Q: A lysine on the target sits between glutamates of the antibody. The target is a UPF0758 family protein from Gammaproteobacteria, possibly a single domain, and the binder is an Fv.

Target: MSERYSEYFSPVTPITKDAFKTRPCSLPLSHPDFKRPLASEVKALRKILGFSQADLGRLAGKRVTSKGCSHVRKWETDENKSEHRSIDLGVWRMMLYCAGVCSIGDDLDFIYNH

Starting Fv: VH: EVQLEQSGAELMKPGASVKISCKATGYTFTSYFMEWIKQRPGHSLEWIGEIYPFRGKTYYNEKVKGKVTFTADASSNTAYMQLSSLTSEDSAVYYCARSGHGEHYWGQGTTLTVSS VL: DIELTQSPATLSVTPGDSVSLSCRASQSVENVLHWYQQKSHESPRLLIKYAKTRDSGIPSRFSGSGSGTDFTLSINSVETEDFGVYFCQQTFKEPLTFGGGTKLDIK

Co-folded model of the target and the binder:
Amino acid sequence: MSERYSEYFSPVTPITKDAFKTRPCSLPLSHPDFKRPLASEVKALRKILGFSQADLGRLAGKRVTSKGCSHVRKWETDENKSEHRSIDLGVWRMMLYCAGVCSIGDDLDFIYNH
Amino acid sequence: EVQLEQSGAELMKPGASVKISCKATGYTFTSYFMEWIKQRPGHSLEWIGEIYPFRGKTYYNEKVKGKVTFTADASSNTAYMQLSSLTSEDSAVYYCARSGHGEHYWGQGTTLTVSS
Amino acid sequence: DIELTQSPATLSVTPGDSVSLSCRASQSVENVLHWYQQKSHESPRLLIKYAKTRDSGIPSRFSGSGSGTDFTLSINSVETEDFGVYFCQQTFKEPLTFGGGTKLDIK
């Protein structure tokens, strides 16, 4: 993680998958206006999918115990806390695919046309 | 191409239950939410709810909670909606639609008639 | 629940006329609003997604505008195949809701 994302703040956390479509965190990762998801957005999309933190940890290939996944907990911790860690962007993209916010085909089209 | 094929029209008596099916082809069934929508004659469209087939997570319009149950069978790529304790208010055309940035893919509709 | 109010309820026009259909939301839905056409005995057909983006295969005579609470579907030079009922839908907040519809009739 070479640089922390910074000042992106959404006044309304999306609560539907369609509402996520219009957020900067749903843009292709190489898009110049892309912004990393907020902790609240990671949590909201996980809840839309019906995933536990353990489920998301398994999707991400992280260590999961009977108590859940510490990596996912840190991804969902407020950005102002020292425990916060940014979600792996590949994992974030997979979550968006699972929810139908975007598709791999859309991303392939973007990289071949830009 | 993406297709949603619904089960045929149903004529039911009050108090019965009915199960409407929606078979999906042309895409990965478990990767998309499936919407269910009701339309009574001469009325607008009413969202009933949705199911995410991956884990069977369901979301219902509060107005129909207790009336409607969604299920999904990944082995047959089929979503189901069960309506219980039928009344004449349940007479409508019911649609399934694959969710995604507005509903582009719709089933053909299933007409349910509930009469004594 | 977010209520969508469509006006007018019915609009009678001659082919070649240009028309505007209104959809007003009871609270902001940002741009997460979609427009559908439904003809007699058919499933709805998605026309416009996210207020302004035409769906694949939709003729350019259809256009959408607006954001927040006030939305408009415009049909430039209505054709005979355009007659039917038009619905708006918001998918910003659950429950997802539809407007009451605007019927486009031949004059």

Numbering each chain sequentially, how do they meet?

A: That lysine, target Lys17, forms salt bridges with heavy Glu35 and Glu50. The light chain surrounds neighbouring target Asp18, while heavy CDR2 lies along target Lys47 to Asp55. All structures and binding effects here are predictions from modelled interfaces, not measurements. Each mutant is built on and compared with the template, the best design so far.

Q: If we make heavy Y52F, heavy H101Y and light N31I, do we lose affinity?

A: Yes, predicted affinity falls sharply. In the template, heavy Tyr52 hydrogen-bonds to the target backbone at Cys98, heavy His101 does so at Gly100 and Val101, and light Asn31 grazes target Thr22. The mutant cannot be placed reliably, so contacts cannot explain the loss.

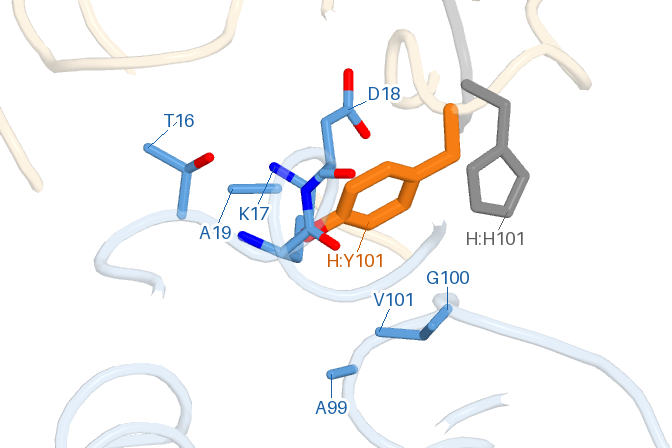
Heavy H101Y is overlaid on the template's pose near target Lys17, Asp18, Gly100 and Val101, with the old side chain gray, the new orange and the target blue. Dashes in these pictures mark polar contacts in a single prediction; a bond that most other predictions lack is treated as absent in the text.

Q: I'm planning heavy Y52F, heavy H104Y and light E94Y. What happens to binding?

A: Predicted binding increases, and this becomes the template. Heavy Tyr104 gains a hydrogen bond to target Asp18, and light Tyr94 rests against target Ile15 and Thr16, where glutamate made little contact. Heavy Phe52 stays on target Leu49 but loses its backbone bond. The new tyrosines may outweigh that and other losses, including the heavy Glu50 salt bridge.

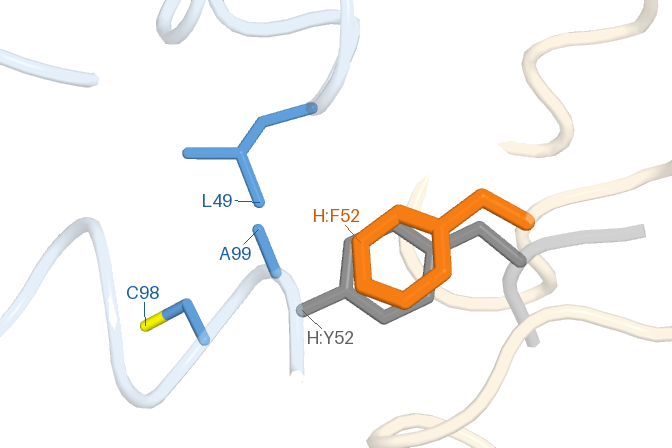
Heavy Y52F is shown with target Leu49, Cys98 and Ala99.

Q: How does a mutant with heavy R55Y, heavy H101W and light Y94L compare with the template?

A: It is predicted to fall far short. It replaces heavy Arg55, which pairs with target Asp55, heavy His101 by the target's Gly100 loop, and light Tyr94 on target Ile15. No dependable pose emerges, leaving the cause open.

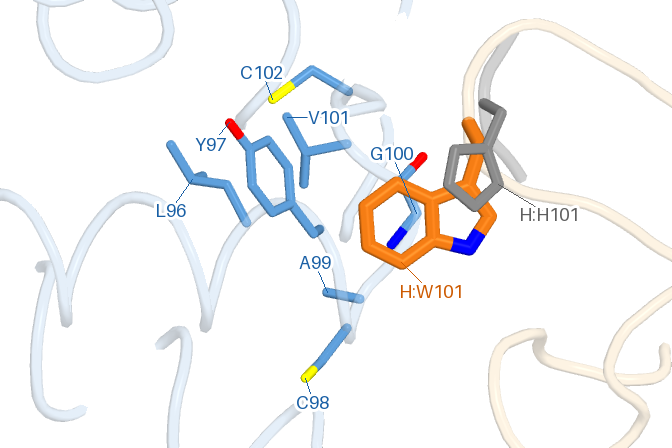
Heavy H101W is overlaid on the template's pose beside target Leu96 to Cys102.

Q: Do heavy F33Y and H101Y cost affinity?

A: Yes, modelled affinity falls. Heavy Tyr33 stays against target Lys17 and hydrogen-bonds to the target's Ile48 backbone. Heavy Tyr101 trades a bond to the target backbone at Cys102 for one at Tyr97. These contacts do not obviously explain the drop.

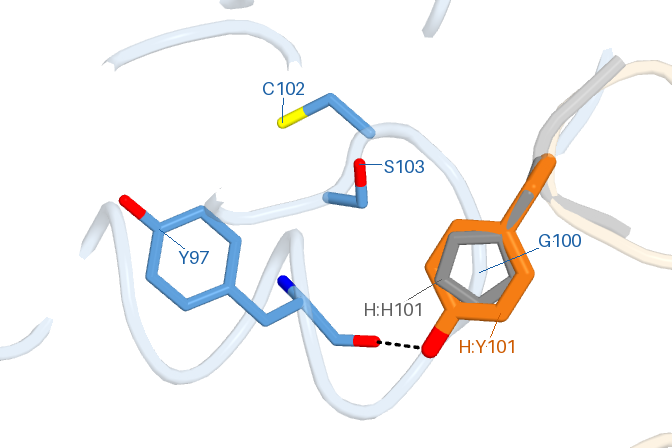
Heavy H101Y is shown with target Tyr97, Gly100, Cys102 and Ser103.

Q: What happens with heavy Y104W and light F92Y?

A: Predicted binding stays about level, and the template stands. Heavy Trp104 loses the bond to target Asp18, suggesting that bond is dispensable. Light Tyr92, like phenylalanine, touches target Ala19 and bonds through its backbone to target Thr16.

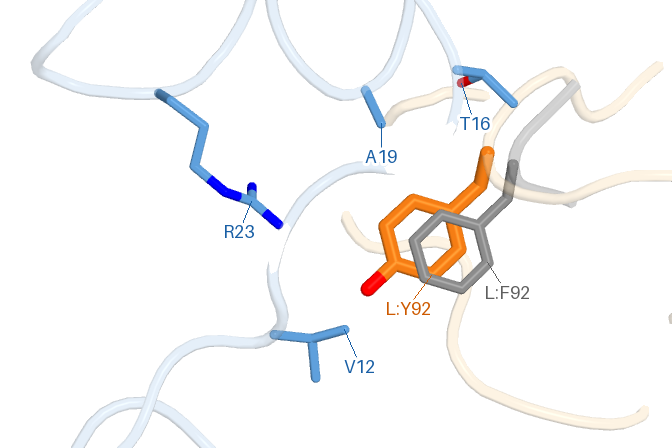
Light F92Y is shown with target Val12, Thr16, Ala19 and Arg23.

Q: How does heavy F52Y with light H34R and Y50N compare?

A: It falls short in the predictions. Heavy Tyr52 regains its backbone bond, and light Arg34 forms a salt bridge with target Asp18 but approaches the positive target Lys21. Light Asn50 keeps only target Thr22, giving up tyrosine's contacts with Asp18 and Lys21. Repulsion and the missing ring may outweigh the gains.

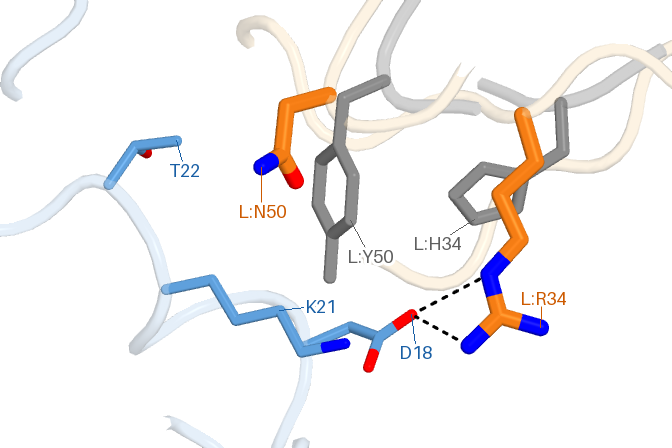
Light Y50N and H34R are shown with target Asp18, Lys21 and Thr22.

Q: If we make heavy F33W and F54R, do we lose affinity?

A: No, computed affinity is roughly kept, and the template is unchanged. Heavy Trp33 still lies against target Lys17 and bonds to the target's Ala99 backbone, while heavy Arg54 loses contact with target Phe51. Gains and losses may cancel.

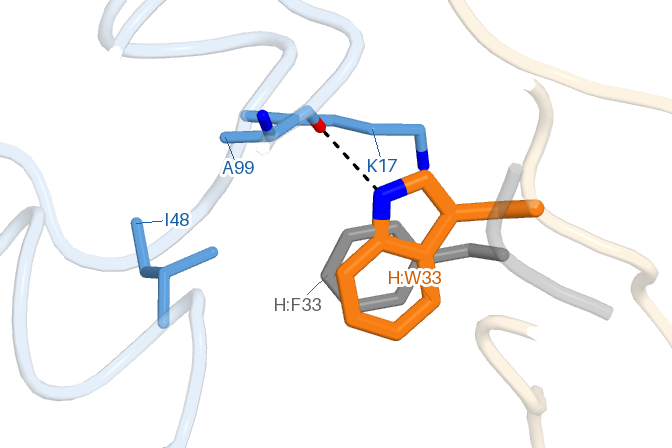
Heavy F33W is shown with target Lys17, Ile48 and Ala99.

Q: Suppose I introduce heavy K57M and light K93G. What happens to binding?

A: It is predicted to increase, making this the template. Heavy Met57 touches target Gly50 and light Gly93 skims target Thr16, much as the lysines did. The benefit may be indirect: light Phe92 now reaches target Val12, light Val32 meets target Ala19, and heavy His101 settles against target Cys102.

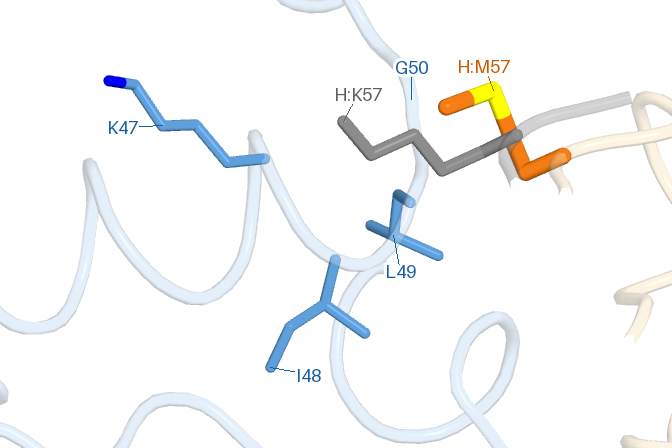
Heavy K57M is shown with target Lys47 to Gly50.

Q: How does heavy F33Y and H101Y plus light F92N compare?

A: It falls far short in predicted affinity. Both heavy tyrosines bond to the target backbone as before, but light Asn92 loses phenylalanine's close fit against target Val12 and Ala19. A small polar amide probably suits that nonpolar patch poorly.

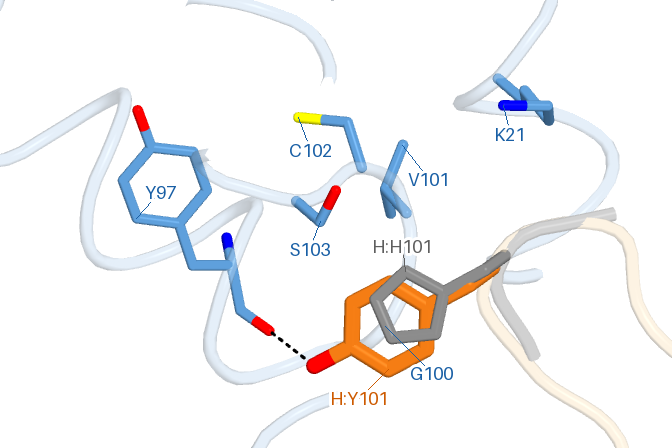
Heavy H101Y is shown with target Lys21, Tyr97 and Gly100 to Ser103.

Q: Do we lose affinity with heavy F33Y and F54R?

A: Yes, predicted affinity drops steeply. Heavy Tyr33 adds its bond to target Ile48, while heavy Arg54 only brushes target Phe51, giving up a contact between aromatic rings. F54R is tolerated alongside F33W on the previous template, so the tyrosine or the combination may be responsible.

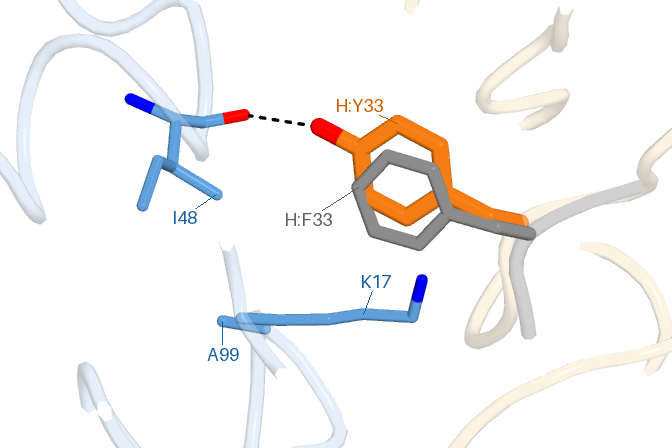
Heavy F33Y is shown with target Lys17, Ile48 and Ala99.

Q: What happens if I pair heavy F33Y with light F92N?

A: Modelled binding decreases greatly. Heavy Tyr33 again bonds to target Ile48, and light Asn92 makes only glancing contact around target Ala19. The large loss therefore does not require heavy H101Y, though neither remaining substitution is isolated.

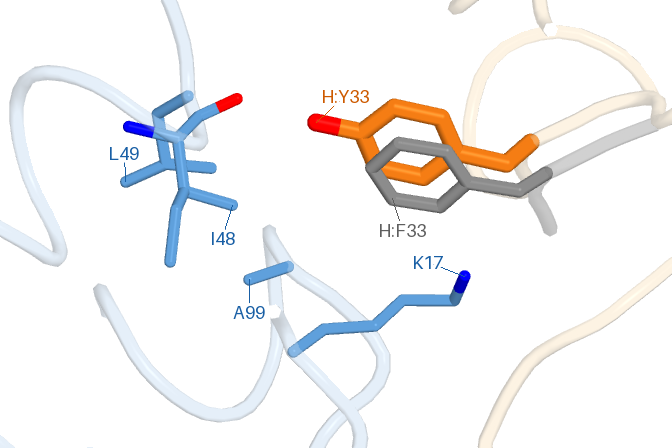
Heavy F33Y is shown with target Lys17, Ile48, Leu49 and Ala99.

Q: How does the heavy E35L and Y104N mutant compare?

A: Its expected affinity is far below the template's. Heavy Leu35 cannot form the salt bridge to target Lys17, and heavy Asn104 no longer reaches target Asp18. Since losing the latter bond is tolerated with Y104W, depriving the lysine of its countercharge seems the likelier cause.

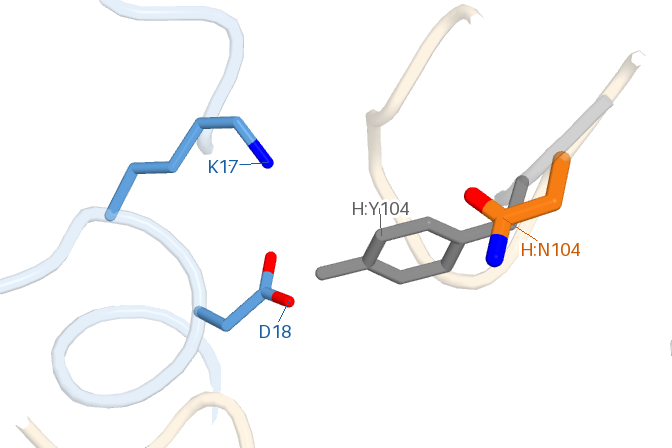
Heavy Y104N is shown with target Lys17 and Asp18.

Q: If we make heavy F52D, heavy Y59V and light T91R, does affinity fall?

A: Yes, by a large predicted margin. Heavy Asp52 loses target Leu49, and heavy Val59 loses the bond to the target's Lys47 backbone. Light Arg91 gains a salt bridge to target Asp18, but the pose shifts, and target Lys17 leaves heavy Glu35 and Ser99 for heavy Glu50. The new charge pairs apparently cannot compensate.

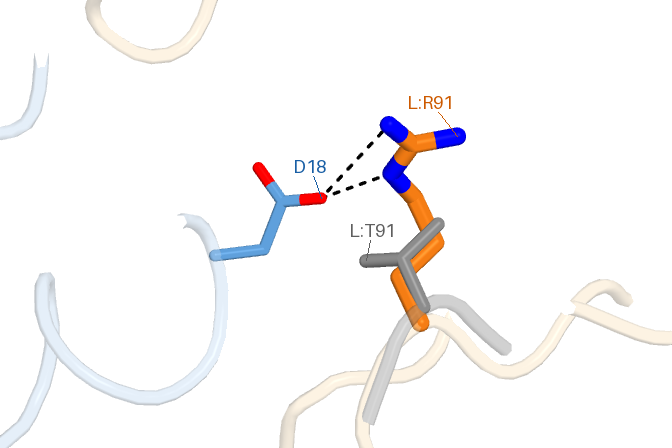
Light T91R is shown with target Asp18.

Q: I'm planning light H34N, F92D and G93W. What happens to binding?

A: Computed binding decreases sharply. Light Asn34 loses a faint contact with target Asp18, and light Asp92 scarcely meets target Ala19. Light Trp93 covers target Val12 and Ile15, but that may not offset replacing the neighbouring ring with a charge.

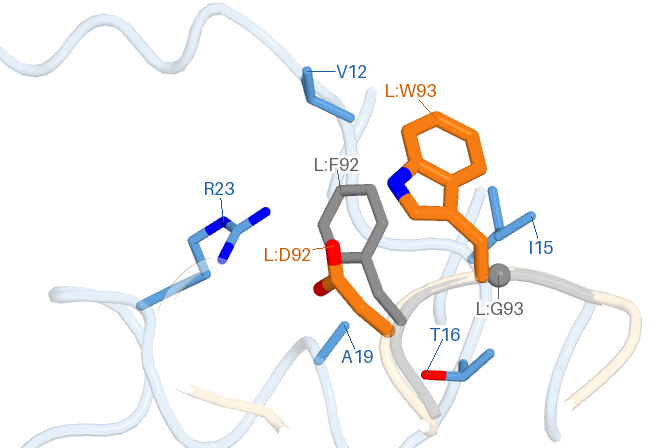
Light F92D and G93W are shown with target Val12, Ile15, Thr16 and Ala19.

Q: How does heavy Y59F with light F92Y compare?

A: It closely matches the template in predicted affinity and is not carried forward. Heavy Phe59 loses the bond to target Lys47, apparently at little cost. Light Tyr92 leaves target Val12 but keeps Ala19 and bonds through its own backbone to target Thr16.

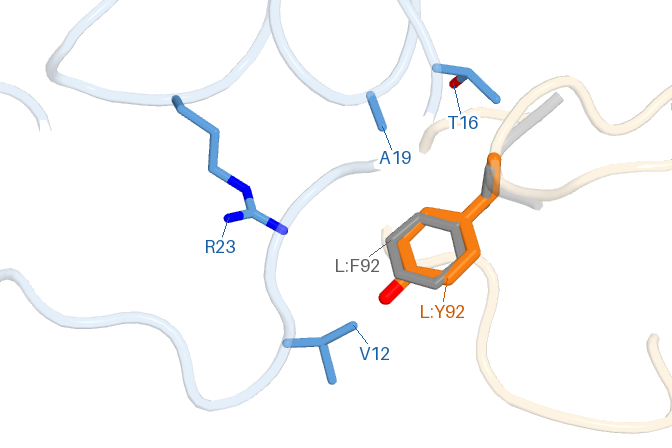
Light F92Y is shown with target Val12, Thr16, Ala19 and Arg23.

Q: Which design comes out best?

A: The one carrying heavy Y52F, K57M and H104Y with light K93G and E94Y, predicted to bind far better than the start.

Final Fv: VH: EVQLEQSGAELMKPGASVKISCKATGYTFTSYFMEWIKQRPGHSLEWIGEIFPFRGMTYYNEKVKGKVTFTADASSNTAYMQLSSLTSEDSAVYYCARSGHGEYYWGQGTTLTVSS VL: DIELTQSPATLSVTPGDSVSLSCRASQSVENVLHWYQQKSHESPRLLIKYAKTRDSGIPSRFSGSGSGTDFTLSINSVETEDFGVYFCQQTFGYPLTFGGGTKLDIK

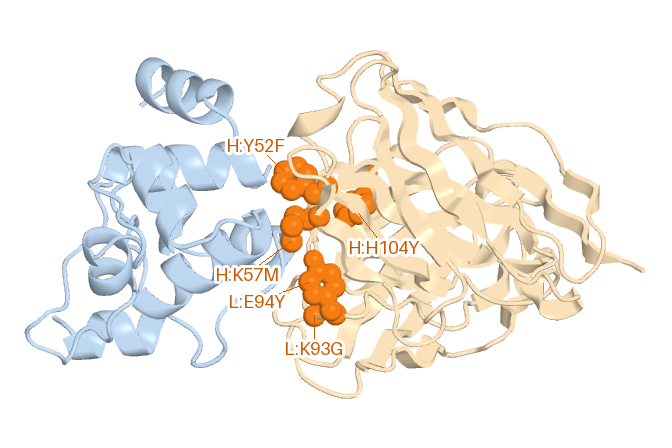
The whole final complex shows the target in pale blue, the binder in pale orange and the substituted side chains as orange spheres.

Q: What does this target want from a binder?

A: Substitutions come in groups here, so individual preferences are inferences. Around target Lys17, the predictions favor an acid at heavy 35, supported by heavy Ser99 and phenylalanine, or perhaps tryptophan, at heavy 33. Around target Asp18, they favor hydrogen bonding from light Tyr50 and Thr91, with an aromatic residue at heavy 104. Heavy His101 suits the target's Gly100 loop.

They also favor rings on the nonpolar patches: light 92 and 94 against target Val12, Ala19 and Ile15, and heavy 52 and 54 against target Leu49 and Phe51. Heavy Met57 and light Gly93 together do better than lysines.

They disfavor small polar or acidic residues at light 92, tyrosine at heavy 33, larger rings at heavy 101, and arginines beside target Asp18. Every mutant carrying one of these is predicted to bind worse, even when it gains a hydrogen bond or salt bridge.